Student: The target is a DOMON-like domain-containing protein from Pseudomonadota: MNRPFSDLPPAPTITVALCPHATSPATTVNGIRLSARTLADGSFAFAFRLEGDVSGLRVPAPQPPAAADDLWKHTCFEVFVGVPGETHYREFNFSPSGQWAAYAFSACRARDQASDPRITPQVVFQQEADGLGLDVTLPPSALPACGPGTSLPVGVSAVIETADGGLAYWALHHPAPVPDFHQRAGFAMVMTTAQAKG

The starting design is a 79-residue minibinder: MRIRVERLPPRRDRRTGKEETLYTVTIEDDDGASVSVRLKAVDGKLYLANSDKPLAQFEVHPADKSYTLSDRGELIIEI

Backbone model:
């Protein structure tokens, strides 16, 4: 799993390491990196790469592709997309099982279920003795409604379940003294939508 | 496609008293879609701008080059 993306052609990409929250238990994970890029059709592509001894982790088994809740109770990779100057955002969870969740919020942790994006993302997952890889693409319909050329704050995180059942919390940035991926201050990447033609 | 590194005016961290060199690194497609992160360099280490934890890894594709900080605190990204 040395490539930023498994199935995408080479293209401009930023890759940034995640860090564990100070309260997280010790794990066999040496590091988690996130690669991100924009695609010509307006999609946002993300690739997680975990390095470490995977025998020290619990990894959800493959399941039929479907939306599911509570994926974060086990190893799970997450993307948050906000809107500048507004409190609303979307949370996406992706399981090694191939299942996903997509949630809309009107404010921090305030569910707006009627606005949940209806997506069927393809989750590409790979497991080796020394690492995990998860690739996913968010279509434009998954993103909060915004105009062309809008700079969206993006948070990236992972919950890693250890073999003994503990949970470690990894993110780009941890702004709170307890793990809290919903804090807007932790959305430390910016992804901008295409400009209008004309 | 364009890789852009913008150096912002330096600032002093009120907690440590140390000077911070700020950067915005952006990869922009021809249609204006982009990915960017804001970074700071302090004492030869690289951070996300609002973090106190050094980044373990930061890379800019297509060359899979890593970053390097010069003796003068300049962020160098090899392409």
């Amino acid at each position: 799993m040395n490539r930023p993306f498994s199935d995408l052609p080479p293209a401009p990409t930023i890759t940034v390491a995640l860090c564990p929250h100070a309260t997280s238990p010790a794990t066999t994970v040496n590091g988690i990196r996130l690669s991100a890029r924009t695609l010509a059709d307006g999609s946002f592509a993300f690739a997680f790469r975990l390095e470490g001894d995977v025998s020290g982790l619990r990894v959800p088994a493959p399941q039929p592709p479907a939306a599911a809740d509570d994926l974060w109770k086990h190893t799970c990779f997450e993307v948050f997309v906000g809107v500048p100057g507004e409190t609303h955002y979307r949370e996406f969870n992706f399981s090694p099982s191939g299942q996903w969740a997509a949630y809309a919020f009107s404010a921090c942790r305030a569910r707006d279920q009627a606005s949940d994006p209806r997506i069927t993302p393809q989750v590409v997952f790979q497991q080796e003795a020394d690492g995990l890889g998860l690739d996913v693409t968010l279509p434009p319909s998954a993103l909060p409604a915004c105009g062309p050329g809008t700079s969206l704050p993006v948070g990236v995180s992972a919950v890693i379940e250890t073999a003994d059942g503990g949970l470690a919390y990894w993110a780009l940035h941890h702004p709170a003294p307890v793990p809290d991926f919903h804090q807007r201050a932790g959305f430390a990447m910016v992804m901008t939508t295409a400009q209008a033609k004309g | 496609m364009r890789i852009r590194v913008e150096r912002l005016p330096p600032r002093r961290d009120r907690r440590t008293g140390k000077e911070e060199t700020l950067y915005t690194v952006t990869i922009e497609d021809d249609d204006g879609a982009s990915v960017s992160v804001r970074l700071k360099a302090v004492d030869g280490k690289l951070y996300l701008a609002n973090s106190d934890k050094p980044l373990a890894q930061f890379e800019v594709h297509p060359a899979d080059k890593s970053y390097t900080l010069s003796d003068r605190g300049e962020l160098i990204i090899e392409i």

Tutor: All structures and binding effects here are computed predictions, with nothing measured.

Student: The first variant changes binder aspartate 31 to threonine and valine 35 to tryptophan. Loop residue Asp31 contacts target Ala194 and Gln195; Val35, in strand 4, packs against target Ala36, Arg37, Met189 and Met191. How would you describe the impact on binding?

Tutor: Strongly negative, most likely. No reliable pose emerges. Tryptophan may overfill valine's space, though either replacement could be responsible.

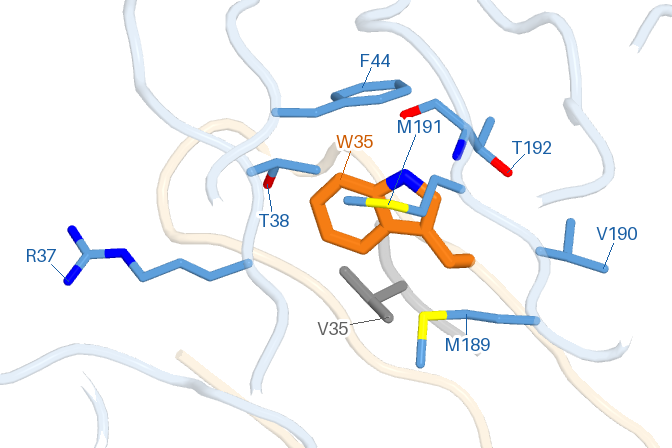
Valine 35 to tryptophan, overlaid on the earlier pose near target Met189 and Met191, with old side chains gray, new orange and target residues blue. Only one of the repeated predictions is pictured each time, with dashes for its possible hydrogen bonds; some don't hold up in repeat predictions, and the text doesn't count them.

Student: Do binder threonine 24 to histidine and isoleucine 77 to glutamate, in strands without steady target contact, weaken binding?

Tutor: No, it's predicted to be stronger, making this the current lead. Neither new residue steadily touches the target, so the effect seems indirect. Binder Ser34 and His61 gain hydrogen bonds to target Thr38 and Thr15, while binder Ile27 loses target Thr13 and Asp31 loses its packing on Ala194.

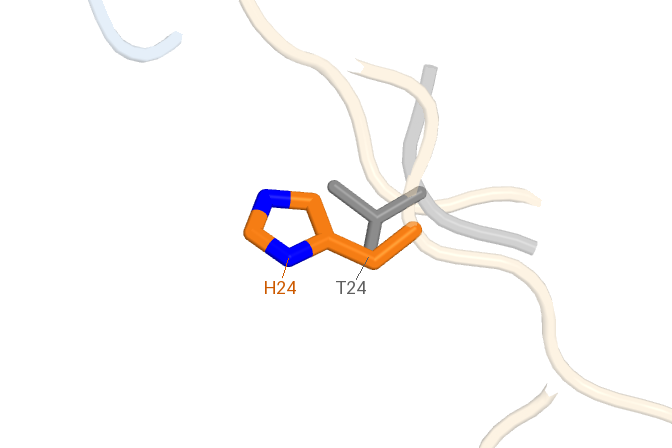
Threonine 24 to histidine, with no target residue close enough to draw.

Student: Binder Asp29, in strand 3, rests on target Pro12; Ser34, in strand 4, hydrogen-bonds to target Thr38 and Thr192. Is binding impaired by aspartate 29 to alanine with serine 34 to alanine?

Tutor: Not at all; predicted binding is enhanced, and the current lead takes both replacements. Ala29 keeps the proline contact, Ala34 keeps the backbone bonds while losing serine's extra bond to Thr192, and binder Asp31 repacks against target Ala194. The hydroxyl appears dispensable, and alanine may suit the nonpolar proline better than a charge does.

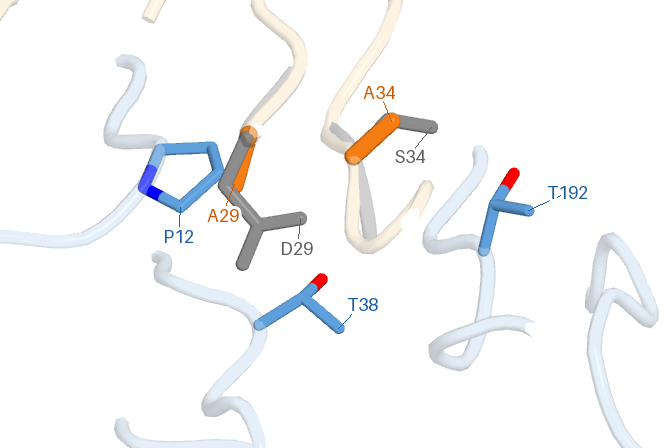
Aspartate 29 to alanine and serine 34 to alanine, with target Pro12, Thr38 and Thr192.

Student: Binder Val25, in strand 3, grazes target Ile14; Leu48, in strand 5, packs against target Val16 and Leu172. What's the effect of valine 25 to tyrosine with leucine 48 to valine?

Tutor: Negative, and heavily so in the prediction. Tyr25 packs against Ile14, but the shorter Val48 loses Val16. Binder Phe58 also loses Ile14, and Gln57 its backbone bond to target Ala17, suggesting a loosened strand pairing.

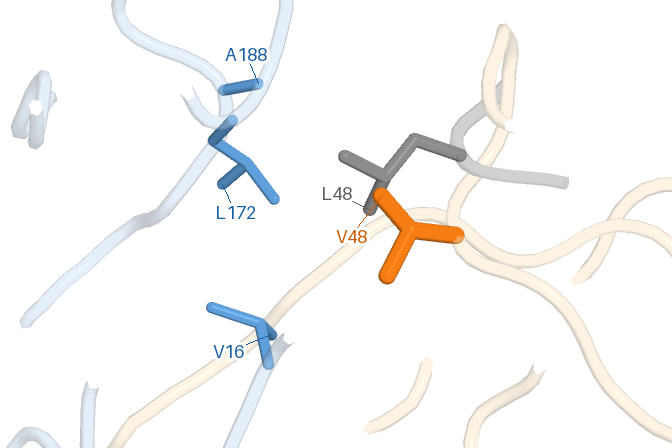
Leucine 48 to valine, with target Val16 and Leu172.

Student: Next come binder alanine 34 to valine and phenylalanine 58 to lysine. Ala34 bonds through its backbone to target Thr38 and Thr192; Phe58, in strand 6, packs against target Ile14. Improvement or regression over the current lead?

Tutor: A large predicted regression, with no dependable pose. Branched valine may crowd the threonines, or lysine may bring charge into a hydrophobic contact.

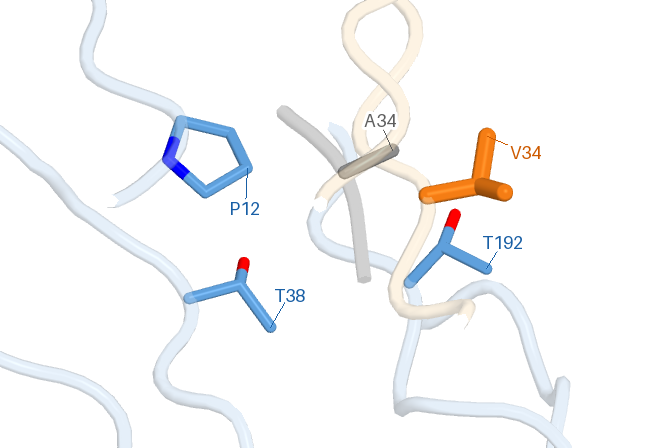
Alanine 34 to valine, overlaid on the earlier pose near target Thr38 and Thr192.

Student: Binder Leu48 touches target Val16 and Leu172, and Glu59 in strand 6 pairs backbones with target Thr15. What impact do leucine 48 to tyrosine and glutamate 59 to valine have?

Tutor: Very negative, most likely. Yet Tyr48 keeps both contacts and adds a hydrogen bond to target Ala17's backbone, and Val59 keeps the pairing. The contacts don't explain this drop.

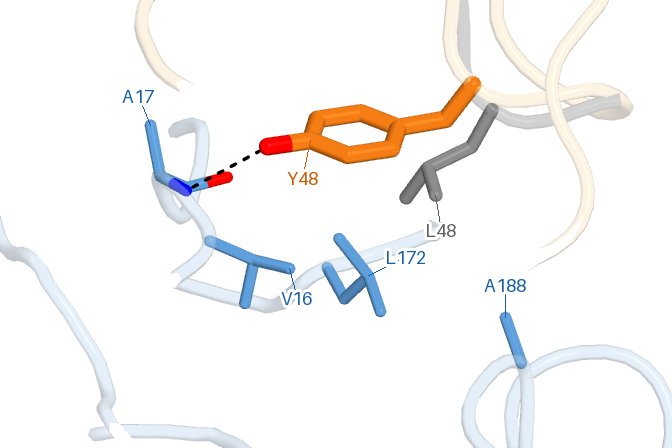
Leucine 48 to tyrosine, with target Val16, Ala17 and Leu172.

Student: Binder Val25 brushes target Ile14, and Ala33 in strand 4 sits against target Thr38 and Ala194. Do valine 25 to alanine and alanine 33 to isoleucine make a weaker binder?

Tutor: Yes, much weaker by prediction, and its placement becomes uncertain. Isoleucine may not fit, or trimming Val25 may undermine the binder's own packing.

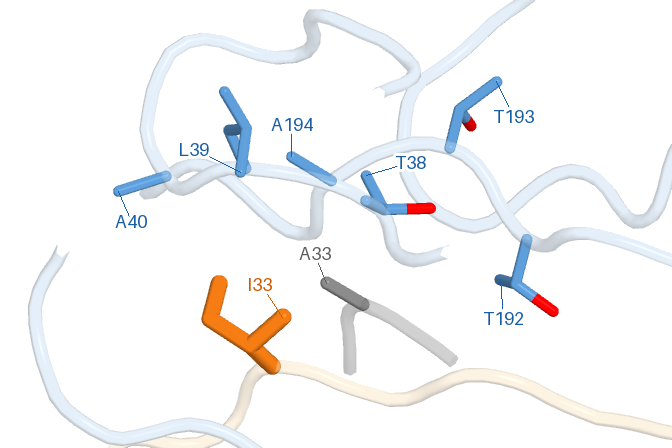
Alanine 33 to isoleucine, with target Thr38 and Ala194.

Student: Binder Met1 lies along target Pro10, Ala11 and Pro12; Val35 now contacts target Pro12, Ile14, Arg37, Met189 and Met191. Is binding impaired by methionine 1 to tryptophan with valine 35 to tyrosine?

Tutor: Yes, severely, the prediction says, and no convincing complex forms. Both aromatics tried at 35 accompany this result, hinting at limited room, though neither comes alone.

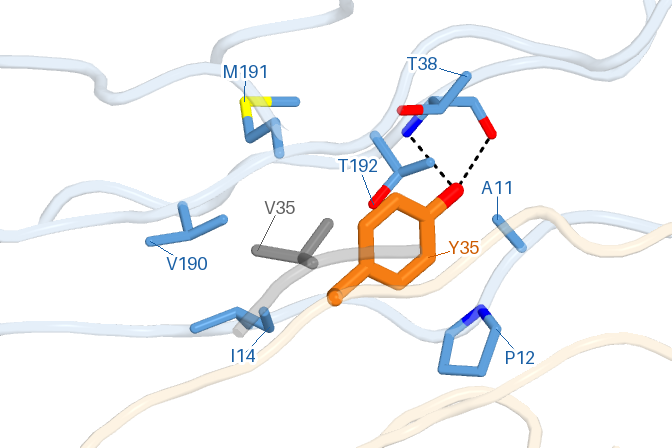
Valine 35 to tyrosine, with target Pro12, Ile14 and Met191.

Student: Binder Met1 and Ala29 both touch target Pro12. What's the effect of methionine 1 to phenylalanine with alanine 29 to glutamine?

Tutor: Negative, as modelled, though less drastically. Both still touch Pro12, but Phe1 misses target Pro10 and Ala11, and binder Ala34 loses its bond to target Thr38. Flexible methionine may follow this loop better than a rigid ring.

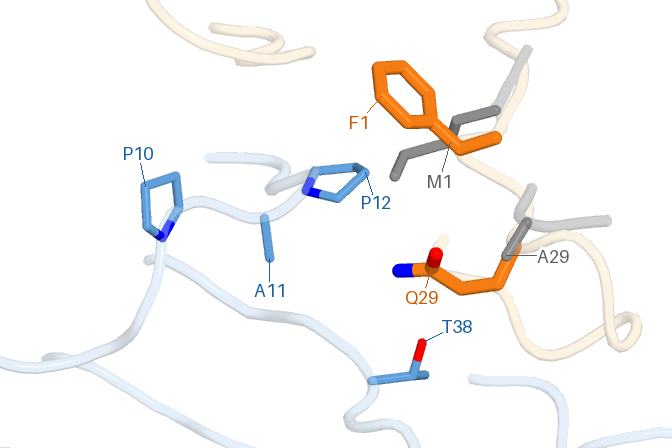
Methionine 1 to phenylalanine and alanine 29 to glutamine, with target Pro10, Ala11 and Pro12.

Student: Binder loop residue Leu55 skims target Val16 and Ala17, while Glu59 pairs with target Thr15. Does leucine 55 to threonine with glutamate 59 to methionine improve on the current lead or regress?

Tutor: It's expected to regress badly. Thr55 packs against Ala17 and hydrogen-bonds to its backbone, but Met59 pairs with target Thr13 instead of Thr15. The strand may have slipped out of register.

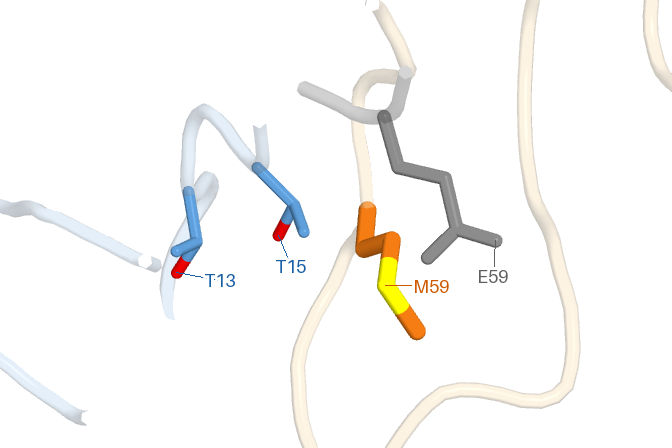
Glutamate 59 to methionine, with the earlier binder overlaid on the new pose near target Thr13 and Thr15.

Student: Binder Ala29 meets target Pro12. His61, in strand 6, pairs with target Thr13, packs against it and Ile14, and hydrogen-bonds to Thr15. How would you rate alanine 29 to lysine with histidine 61 to leucine?

Tutor: Sharply negative, most likely, with no trustworthy pose. Leucine cannot make side-chain hydrogen bonds, and lysine may be too long beside the proline.

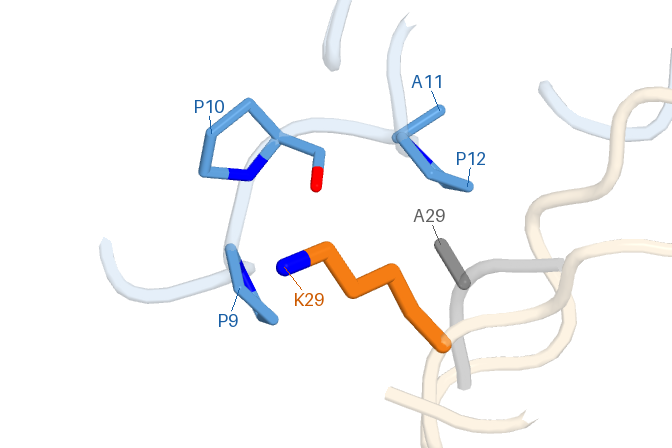
Alanine 29 to lysine, with target Pro10, Ala11 and Pro12.

Student: Do binder alanine 33 to leucine, against target Thr38 and Ala194, and leucine 55 to phenylalanine, at the fringe of target Val16 and Ala17, weaken binding?

Tutor: Yes, greatly, in the prediction; the binder finds no settled position. As with isoleucine, bulk at 33 is a suspect, though phenylalanine may contribute.

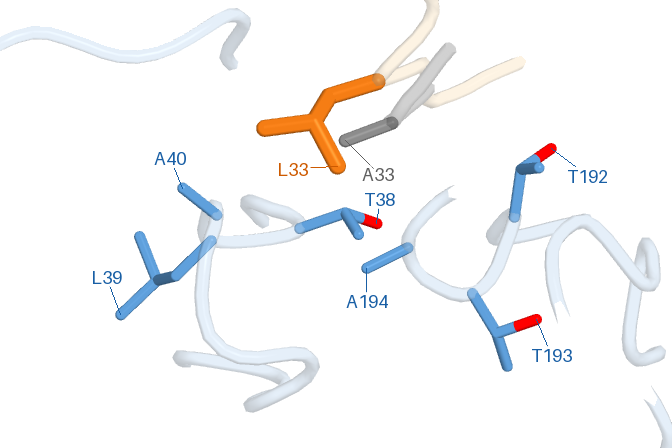
Alanine 33 to leucine, with target Thr38 and Ala194.

Student: In binder strand 3, Ile27 packs against target Pro12 and Ile14, and Glu28 just reaches Pro12. Is binding impaired by isoleucine 27 to arginine with glutamate 28 to lysine?

Tutor: Yes, it's predicted to suffer badly. Arg27 keeps Pro12 but loses Ile14, while Lys28 stays marginal. A charged group probably suits this hydrophobic patch poorly.

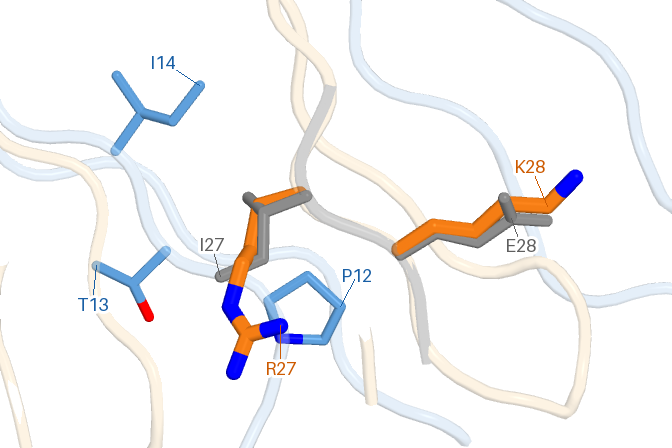
Isoleucine 27 to arginine and glutamate 28 to lysine, with target Pro12 and Ile14.

Student: What about binder alanine 29 to histidine, beside target Pro12, with alanine 34 to tyrosine, where the backbone bonds to target Thr38 and Thr192?

Tutor: Negative, by a wide predicted margin. No credible pose remains, perhaps because rings hold the two backbones apart.

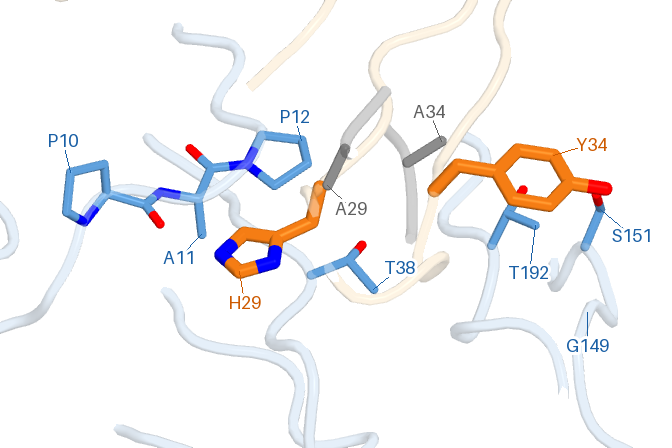
Alanine 29 to histidine and alanine 34 to tyrosine, overlaid on the earlier pose near target Pro12, Thr38 and Thr192.

Student: Take binder valine 25 to methionine, at the edge of target Ile14, with alanine 34 to leucine, by target Thr38 and Thr192. Improvement or regression?

Tutor: A steep computed regression, again without a reliable pose. Leucine, like valine and tyrosine, may be too big at 34, but Met25 could share the blame.

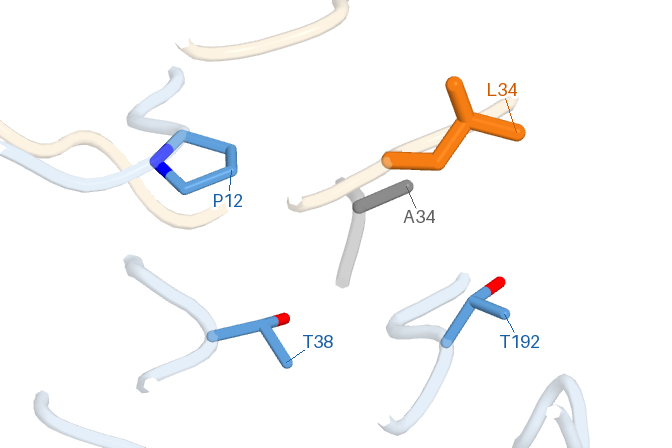
Alanine 34 to leucine, overlaid on the earlier pose near target Thr38 and Thr192.

Student: Which design comes out best?

Tutor: The one carrying His24, Ala29, Ala34 and Glu77, whose interface is confidently predicted: MRIRVERLPPRRDRRTGKEETLYHVTIEADDGAAVSVRLKAVDGKLYLANSDKPLAQFEVHPADKSYTLSDRGELIEEI

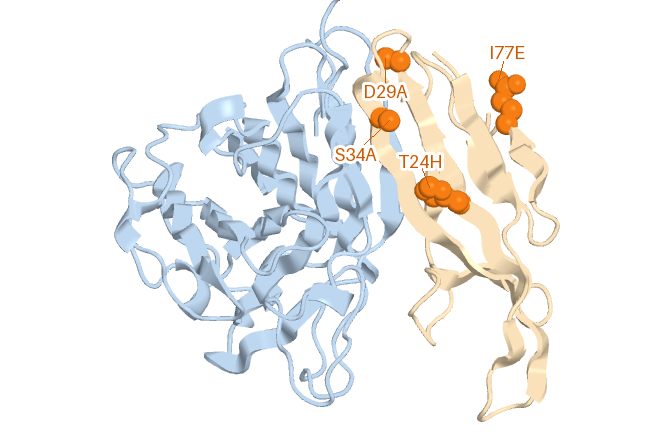
The final complex, with target pale blue, binder pale orange and changed side chains as orange spheres.

Student: What does this target want from a binder?

Tutor: The predictions favor two backbone pairings: binder Ala34 and Ser36 with target Thr192 and Val190, and binder Gln57, Glu59 and His61 with target Ala17, Thr15 and Thr13. They favor small side chains at binder positions 29, 33 and 34, a compact hydrophobic one at 35, and histidine's hydrogen bonding at 61. Nonpolar binder residues Met1, Ile27, Phe58 and Leu48 cover target Pro12, Ile14, Val16 and Leu172.

They disfavor bulk at 29 and 33 through 35, charge against target Ile14, and shifted strand pairing, and an added hydrogen bond guarantees nothing. Since every variant combines two replacements, these preferences remain inferences.